The target was a START-like domain-containing protein from Bacteroidota, and the sequence used may be only one domain of it. Proteins with this fold often enclose a cavity for greasy small molecules.

Target sequence: MAAKKQQYQLEFVLSYSSFSALWDMISTPEGLEAWFADKAERTENNAIRFEWGGQQQTANIKNIKTNEYARFHWEDTPEKYFFEFRLAKNELTGELTLIITDFAFPDDMDDEKQLWESCVSNLCRVLGM

The site was a patch on the outside of the target, built from two kinds of structure. One side was strand and loop: W52, Q55 and Q57 on strands, with G53 in the loop beside them. The other side was helical: D108, E112, L115, S118, C119 and R125. The patch therefore offered a broad aromatic ring, some greasy surface, polar glutamines, two acids and one arginine.

The binder was a minibinder of 63 residues, and it served as the first reference.

Starting design: MEYYIFNETRRAVEEEHGIEYTEEFSILIPKTASEGDAELTLAIVRMMIKNRPKDKIEEELDQ

Two parts of it met the target. On its second strand, the backbone of S26 hydrogen-bonded to target Q55 and the backbone of L28 paired with that of G53, while F25 lay against Q55 and I27 against G53. On its long helix, T41, I44, V45 and M48 covered W52, L40 sat on S118 and C119, and M47 reached D108, E112 and L115. Charged and polar contacts surrounded them: D37 with R125, K50 with D108, and R52 with Q55.

Every structure here was a computer prediction, and each variant was judged by how well its modelled interface scored, so nothing below was measured at a bench.

S26→T was the first change, on the binder's second strand. Predicted affinity fell sharply, and the reference stayed as it was. In the reference, the backbone of S26 hydrogen-bonded to Q55. The variant gave no binding arrangement that could be trusted, so the fate of that bond could not be read. Threonine is also a small hydroxyl residue but a bulkier one, and the extra size may have been unwelcome.

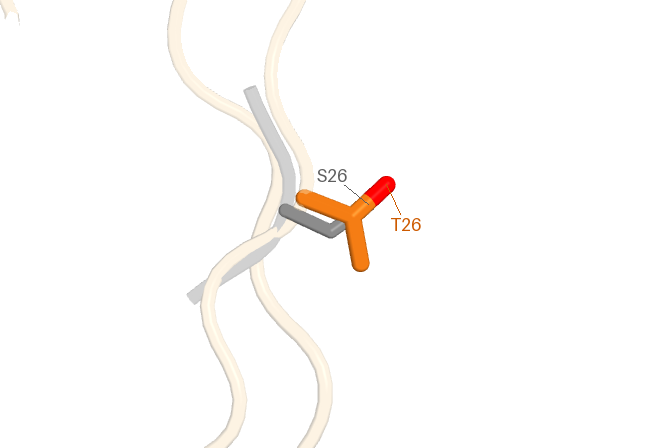
Close-up of S26→T, the variant laid onto the earlier design's pose, with the old side chain in gray and the new one in orange; target residues are blue in these views, but none was close enough to be drawn. Here and below, any dashes link polar atoms that lie close in one sampled model; only those that persist from model to model count as bonds in the text.

The next variant carried two changes, S26→L on the strand and T41→V on the helix. It underperformed by a wide margin in silico and was dropped. The S26 backbone bond to Q55 and the contact of T41 with W52 both belonged to the reference, and neither could be traced in the variant, whose placement was unreliable. Both changes swapped a hydroxyl side chain for a purely greasy one, which may have cost something, but the pair could not be separated.

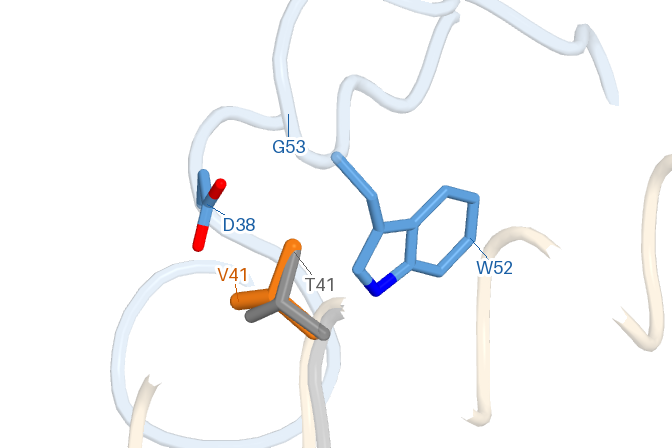
Close-up of T41→V, with target residues D38, W52 and G53.

L28→Y and T41→L were then made together, again one on the strand and one on the helix. The variant was expected to be a much weaker binder, and the reference held. L28 had paired with G53 through its backbone, and T41 had rested on W52. No dependable pose remained in which to look for either contact. Both new side chains were larger than the old ones, so crowding was a possible cause, though nothing here showed which change mattered.

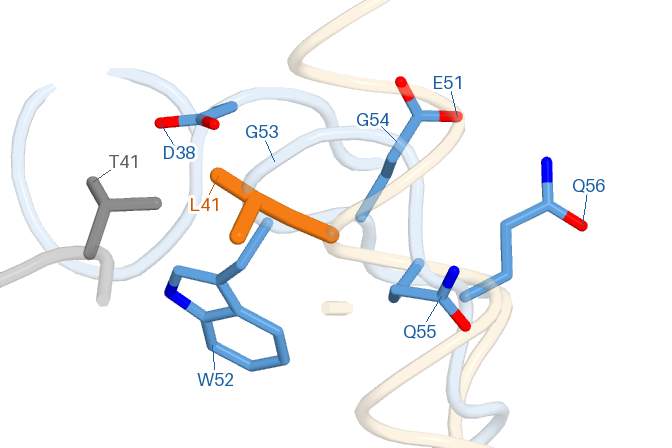
Close-up of T41→L, the variant laid onto the earlier design's pose, with target residues including W52, G53, Q55 and Q56.

T41→L was next made alone. Predicted affinity fell steeply once more, and the change was not kept. This variant isolated the helix position: leucine at 41 was enough to spoil the prediction without any help from L28. Leucine is greasy and might have been thought a good partner for W52, yet the model could not settle on a position for the binder. Losing threonine's polarity may have hurt, whether at the interface or within the binder itself.

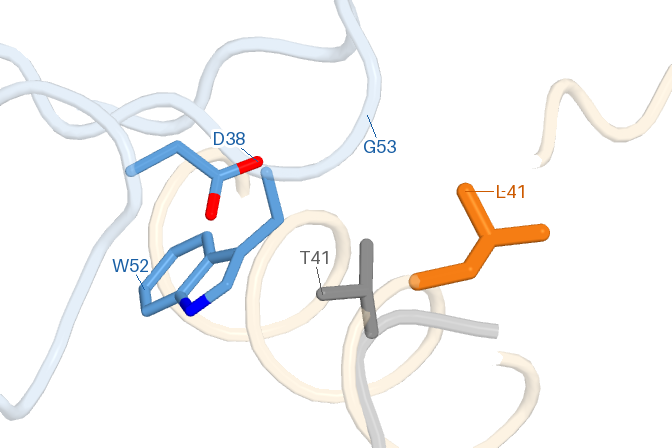
Close-up of T41→L, the variant laid onto the earlier design's pose, with target residues D38, W52 and G53.

I27→L changed the strand residue between S26 and L28. The variant underperformed badly in silico, and the reference was unchanged. I27 had lain against G53, a residue with no side chain to grip. Leucine has the same size and greasiness as isoleucine but branches at a different place, so shape was the likelier issue. With no trustworthy pose for the variant, this remained a guess.

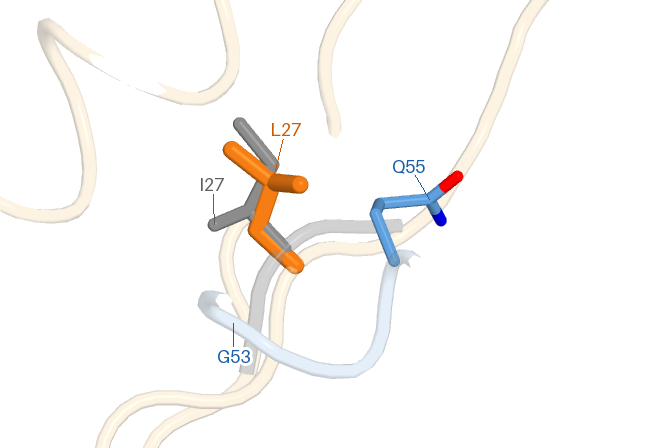
Close-up of I27→L, with target residues G53 and Q55.

L28→R on the strand and M48→P on the helix came as a pair. The variant was expected to bind far more weakly, and neither change was carried forward. L28 had contributed its backbone pairing with G53, and M48 had covered W52, Q55 and Q57. Neither set of contacts could be followed into the variant. Proline commonly disturbs a helix when placed inside one, which may have been part of the trouble, but arginine at 28 was not tested apart from it.

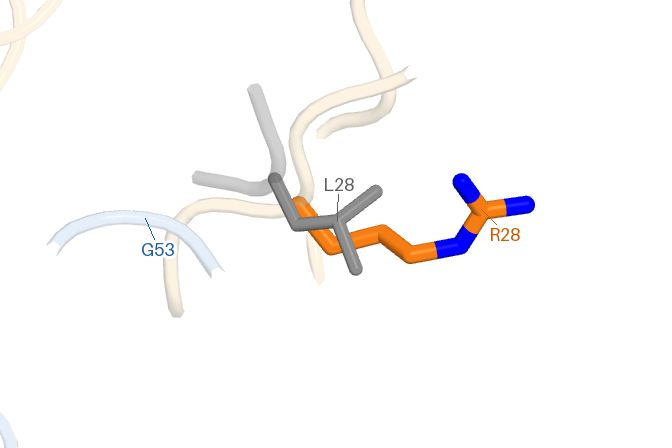
Close-up of L28→R, the variant laid onto the earlier design's pose, with target residue G53.

F25→R and A43→L were introduced together, at the start of the strand's contact region and on the helix. Predicted affinity dropped heavily, and the reference remained in place. F25 had lain against Q55, while A43 had only grazed L115. The first change replaced a greasy aromatic ring with a positive charge, a drastic swap that may have been costly. The second enlarged a small side chain, so the blame could not be assigned.

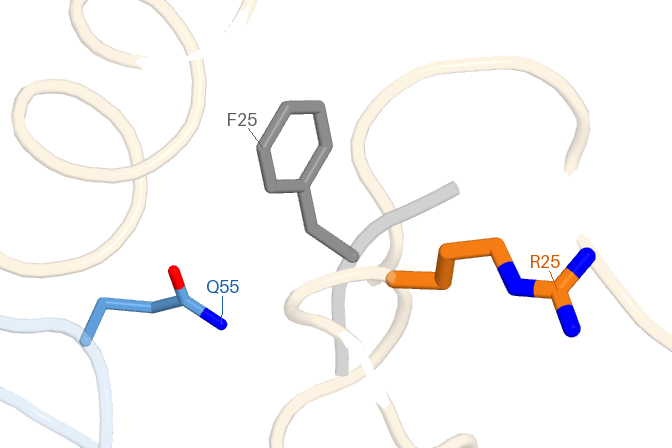
Close-up of F25→R, the variant laid onto the earlier design's pose, with target residue Q55.

L42→K was a single change on the helix. This variant outperformed the reference in silico and became the new reference. Residue 42 had no lasting contact with the target either before or after, so the gain did not come from a new bond made by the lysine. Elsewhere, L28 now lay against G53 and G54, while I27 lost its closer contact with G53. A charged side chain may simply have suited a position away from the target better than a greasy one, but the contacts did not settle the matter.

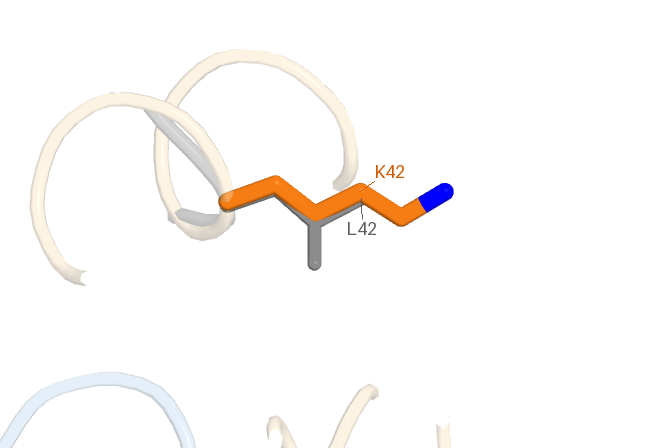
Close-up of L42→K, with no target residue close enough to be drawn.

I27→V was made on this new reference. Predicted affinity fell far, and the reference did not move. By now I27 only brushed G53, and valine brushed it in the same way, so the contacts did not explain the drop. Valine is one carbon smaller than isoleucine, and the lost bulk may have mattered inside the binder rather than against the target.

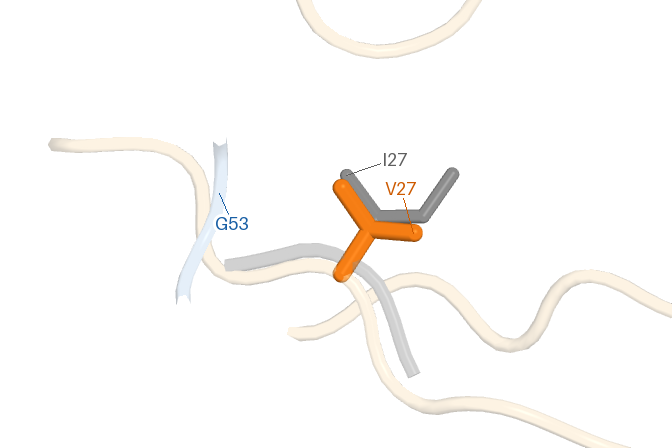
Close-up of I27→V, with target residue G53.

S26→T was made again, this time with K42 in the background. It was once more expected to be a much weaker binder, and serine stayed. The backbone bond from S26 to Q55 was present in the reference, while the threonine variant again lacked a believable pose. The improved background had not made the larger side chain acceptable, which fitted the idea that space at this position was tight.

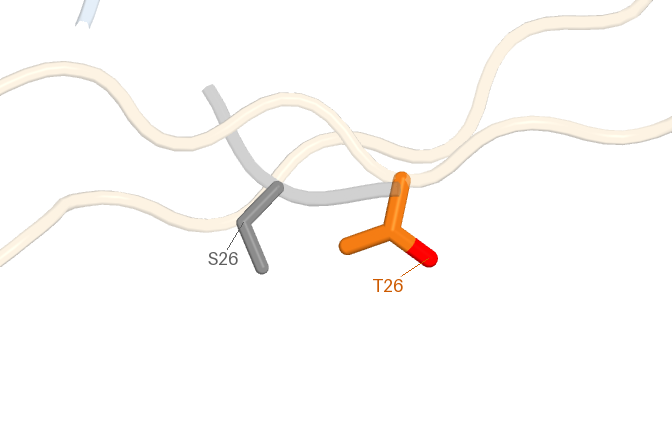
Close-up of S26→T, with no target residue close enough to be drawn.

I29→V on the strand and P53→L on the helix were made together. The variant outperformed the reference, and both changes were carried forward. I29 had no steady contact with the target, and neither did its replacement. P53 had merely brushed D76, and leucine gave up even that. The differences lay nearby: K50 now rested on D108 in addition to their salt bridge, N51 hydrogen-bonded to E112, and K54 lay against F105. In exchange, L40 lost C119, T41 lost W52 and I44 lost L115. Leucine suits a helix better than proline does, which may have helped this stretch, although I29→V could have shared in the gain.

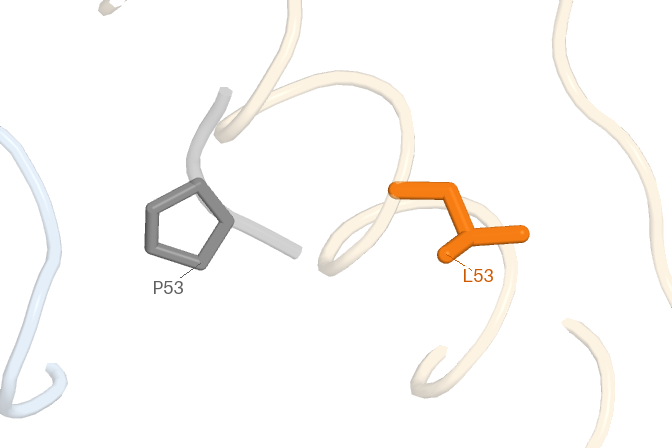
Close-up of P53→L, the old binder laid onto the new pose, with no target residue close enough to be drawn.

R52→K was a mild change on the helix, from one positive side chain to another. Predicted affinity hardly moved, and the reference was kept. R52 had made only passing contact with Q55 and Q56, and the lysine made no lasting contact at all. Since so little was there to lose, the flat result was unsurprising.

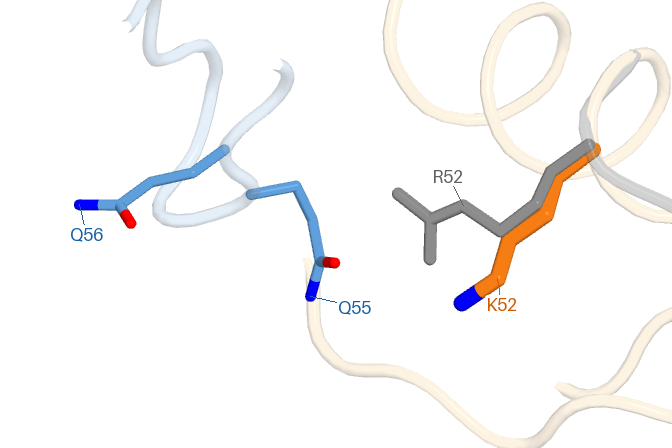
Close-up of R52→K, with target residues Q55 and Q56.

R52→L took the charge away altogether. The variant performed about level with the reference in silico, so it was not adopted. The slight touch on Q55 and Q56 disappeared again, while I44 regained contact with L115. Taken with the lysine variant, this suggested that a positive charge at position 52 did little for the predicted interface.

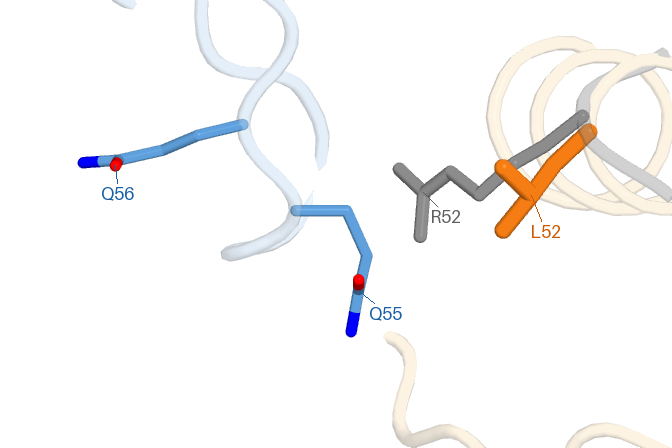
Close-up of R52→L, with target residues Q55 and Q56.

L28→F on the strand and D37→E near the start of the helix were made together. Predicted affinity was essentially unchanged, and the reference stood. Phenylalanine kept the backbone pairing with G53 and still lay against that glycine, though no longer against G54. Glutamate kept the negative charge of D37 but lost its salt bridge with R125. The longer side chain may have placed that charge less well, yet the overall result barely registered it.

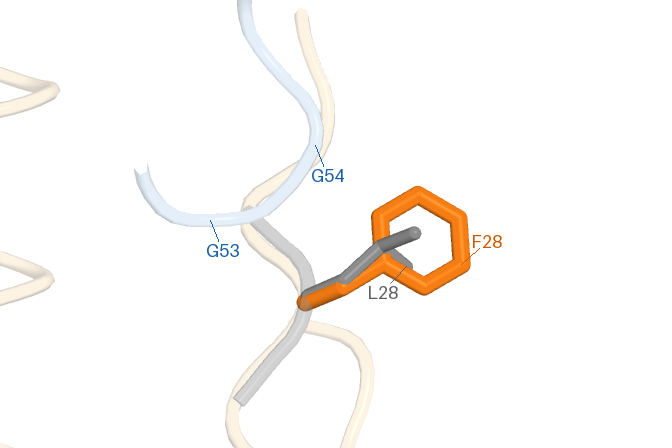
Close-up of L28→F, with target residues G53 and G54.

D55→W replaced an acid near the end of the helix with a large aromatic. The variant came out roughly equal to the reference in silico and was not carried forward. D55 had formed a salt bridge with K5. Tryptophan instead covered K5, T77, P78, Y81 and F105, and N51 shifted to K5 and F105. Meanwhile E58 lost both its hydrogen bond to Y81 and its packing there. The broad new greasy contact may have been offset by the polar contacts that were lost.

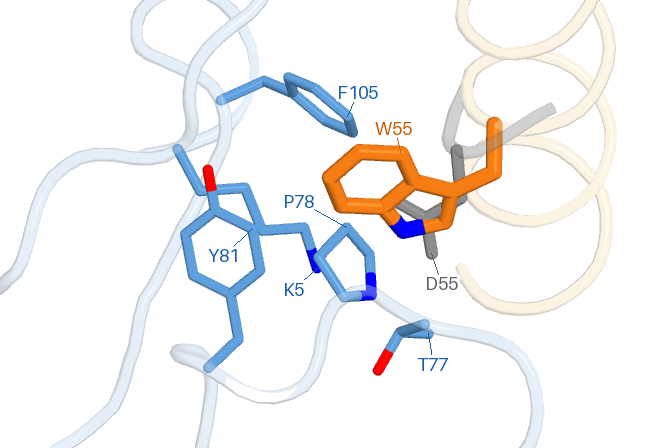
Close-up of D55→W, with target residues K5, T77, P78, Y81 and F105.

N51→R and D62→I were made together, both on the helix. The variant was expected to bind about as well as the reference, which was retained. N51 had hydrogen-bonded to E112. Arginine formed a salt bridge with the same acid and lay against it, a sensible match of opposite charges. But D62 had held K4 through a salt bridge that isoleucine could not make, and E58 again lost Y81. Gains and losses may have cancelled, though the two changes were never separated.

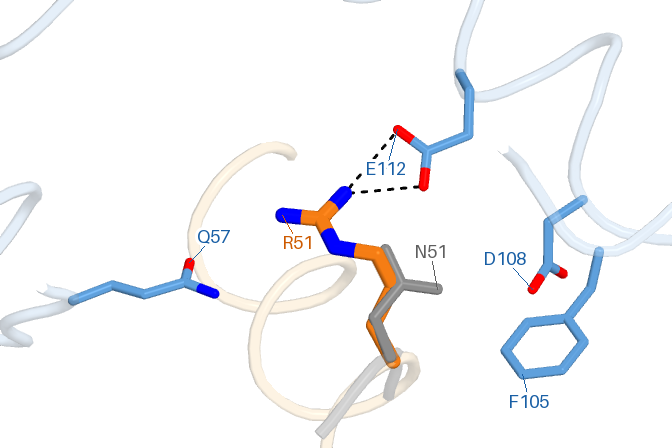
Close-up of N51→R, with target residues Q57, F105, D108 and E112.

V13→I on the first strand and L40→M on the helix were paired. Predicted affinity showed no real change, and the reference was left alone. V13 had no steady contact with the target, nor did isoleucine. L40 had lain against S118, and methionine touched both S118 and C119. Methionine is greasy like leucine, so the similar result was reasonable, and the added contact brought no visible benefit.

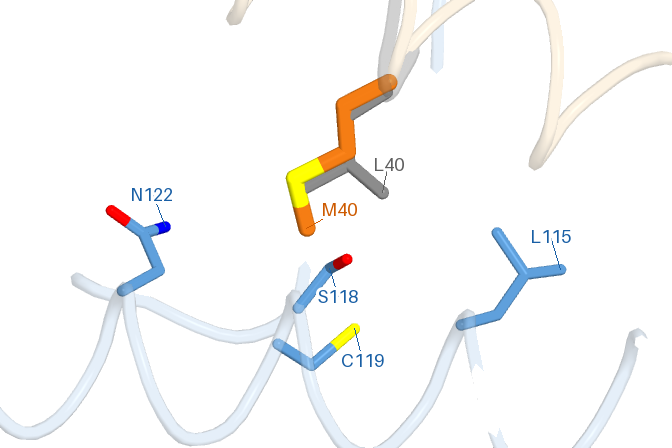
Close-up of L40→M, with target residues L115, S118, C119 and N122.

The overall best was therefore the reference carrying L42→K, I29→V and P53→L. It was predicted to be a far stronger binder than the starting design, with a confidently modelled interface.

Final design: MEYYIFNETRRAVEEEHGIEYTEEFSILVPKTASEGDAELTKAIVRMMIKNRLKDKIEEELDQ

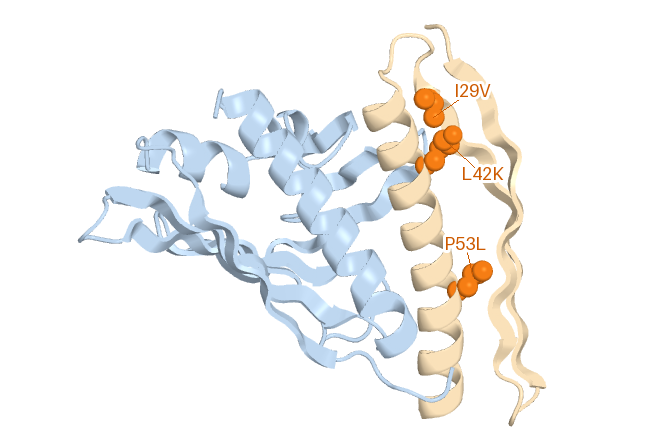
The whole final complex, target in pale blue and binder in pale orange, with the side chains that differ from the start shown as orange spheres.

For this target, the predictions favored a binder that presented one strand and one long helix. On the strand, S26 and L28 met Q55 and G53 through their backbones. Position 26 wanted a small serine: threonine failed twice on its own, and leucine failed in company. Position 27 wanted isoleucine, since leucine and valine each did badly alone, for reasons the contacts did not show. Position 28 seemed to accept a greasy leucine or phenylalanine, while tyrosine and arginine were seen only in failed pairs.

On the helix, greasy side chains at 44, 45, 47 and 48 covered W52, L115 and their neighbors, and leucine or methionine appeared to serve at 40. Threonine was best kept at 41, even though its contact with W52 was absent from the final design. Farther along, charge and polarity matched the target: K50 and K54 faced D108, N51 faced E112, D55 and D62 faced K5 and K4, and E58 met Y81. Several of these contacts could be traded without a clear predicted loss, as could the D37 bridge to R125, so they looked helpful rather than essential.

The predictions advised against adding bulk at 26 or grease at 41, and gave reason for caution about proline at 48 and arginine at 25, both seen only in pairs. They also showed that residues off the interface deserved attention: lysine at 42 helped by itself, and the pair at 29 and 53 helped together, all without steady target contacts of their own.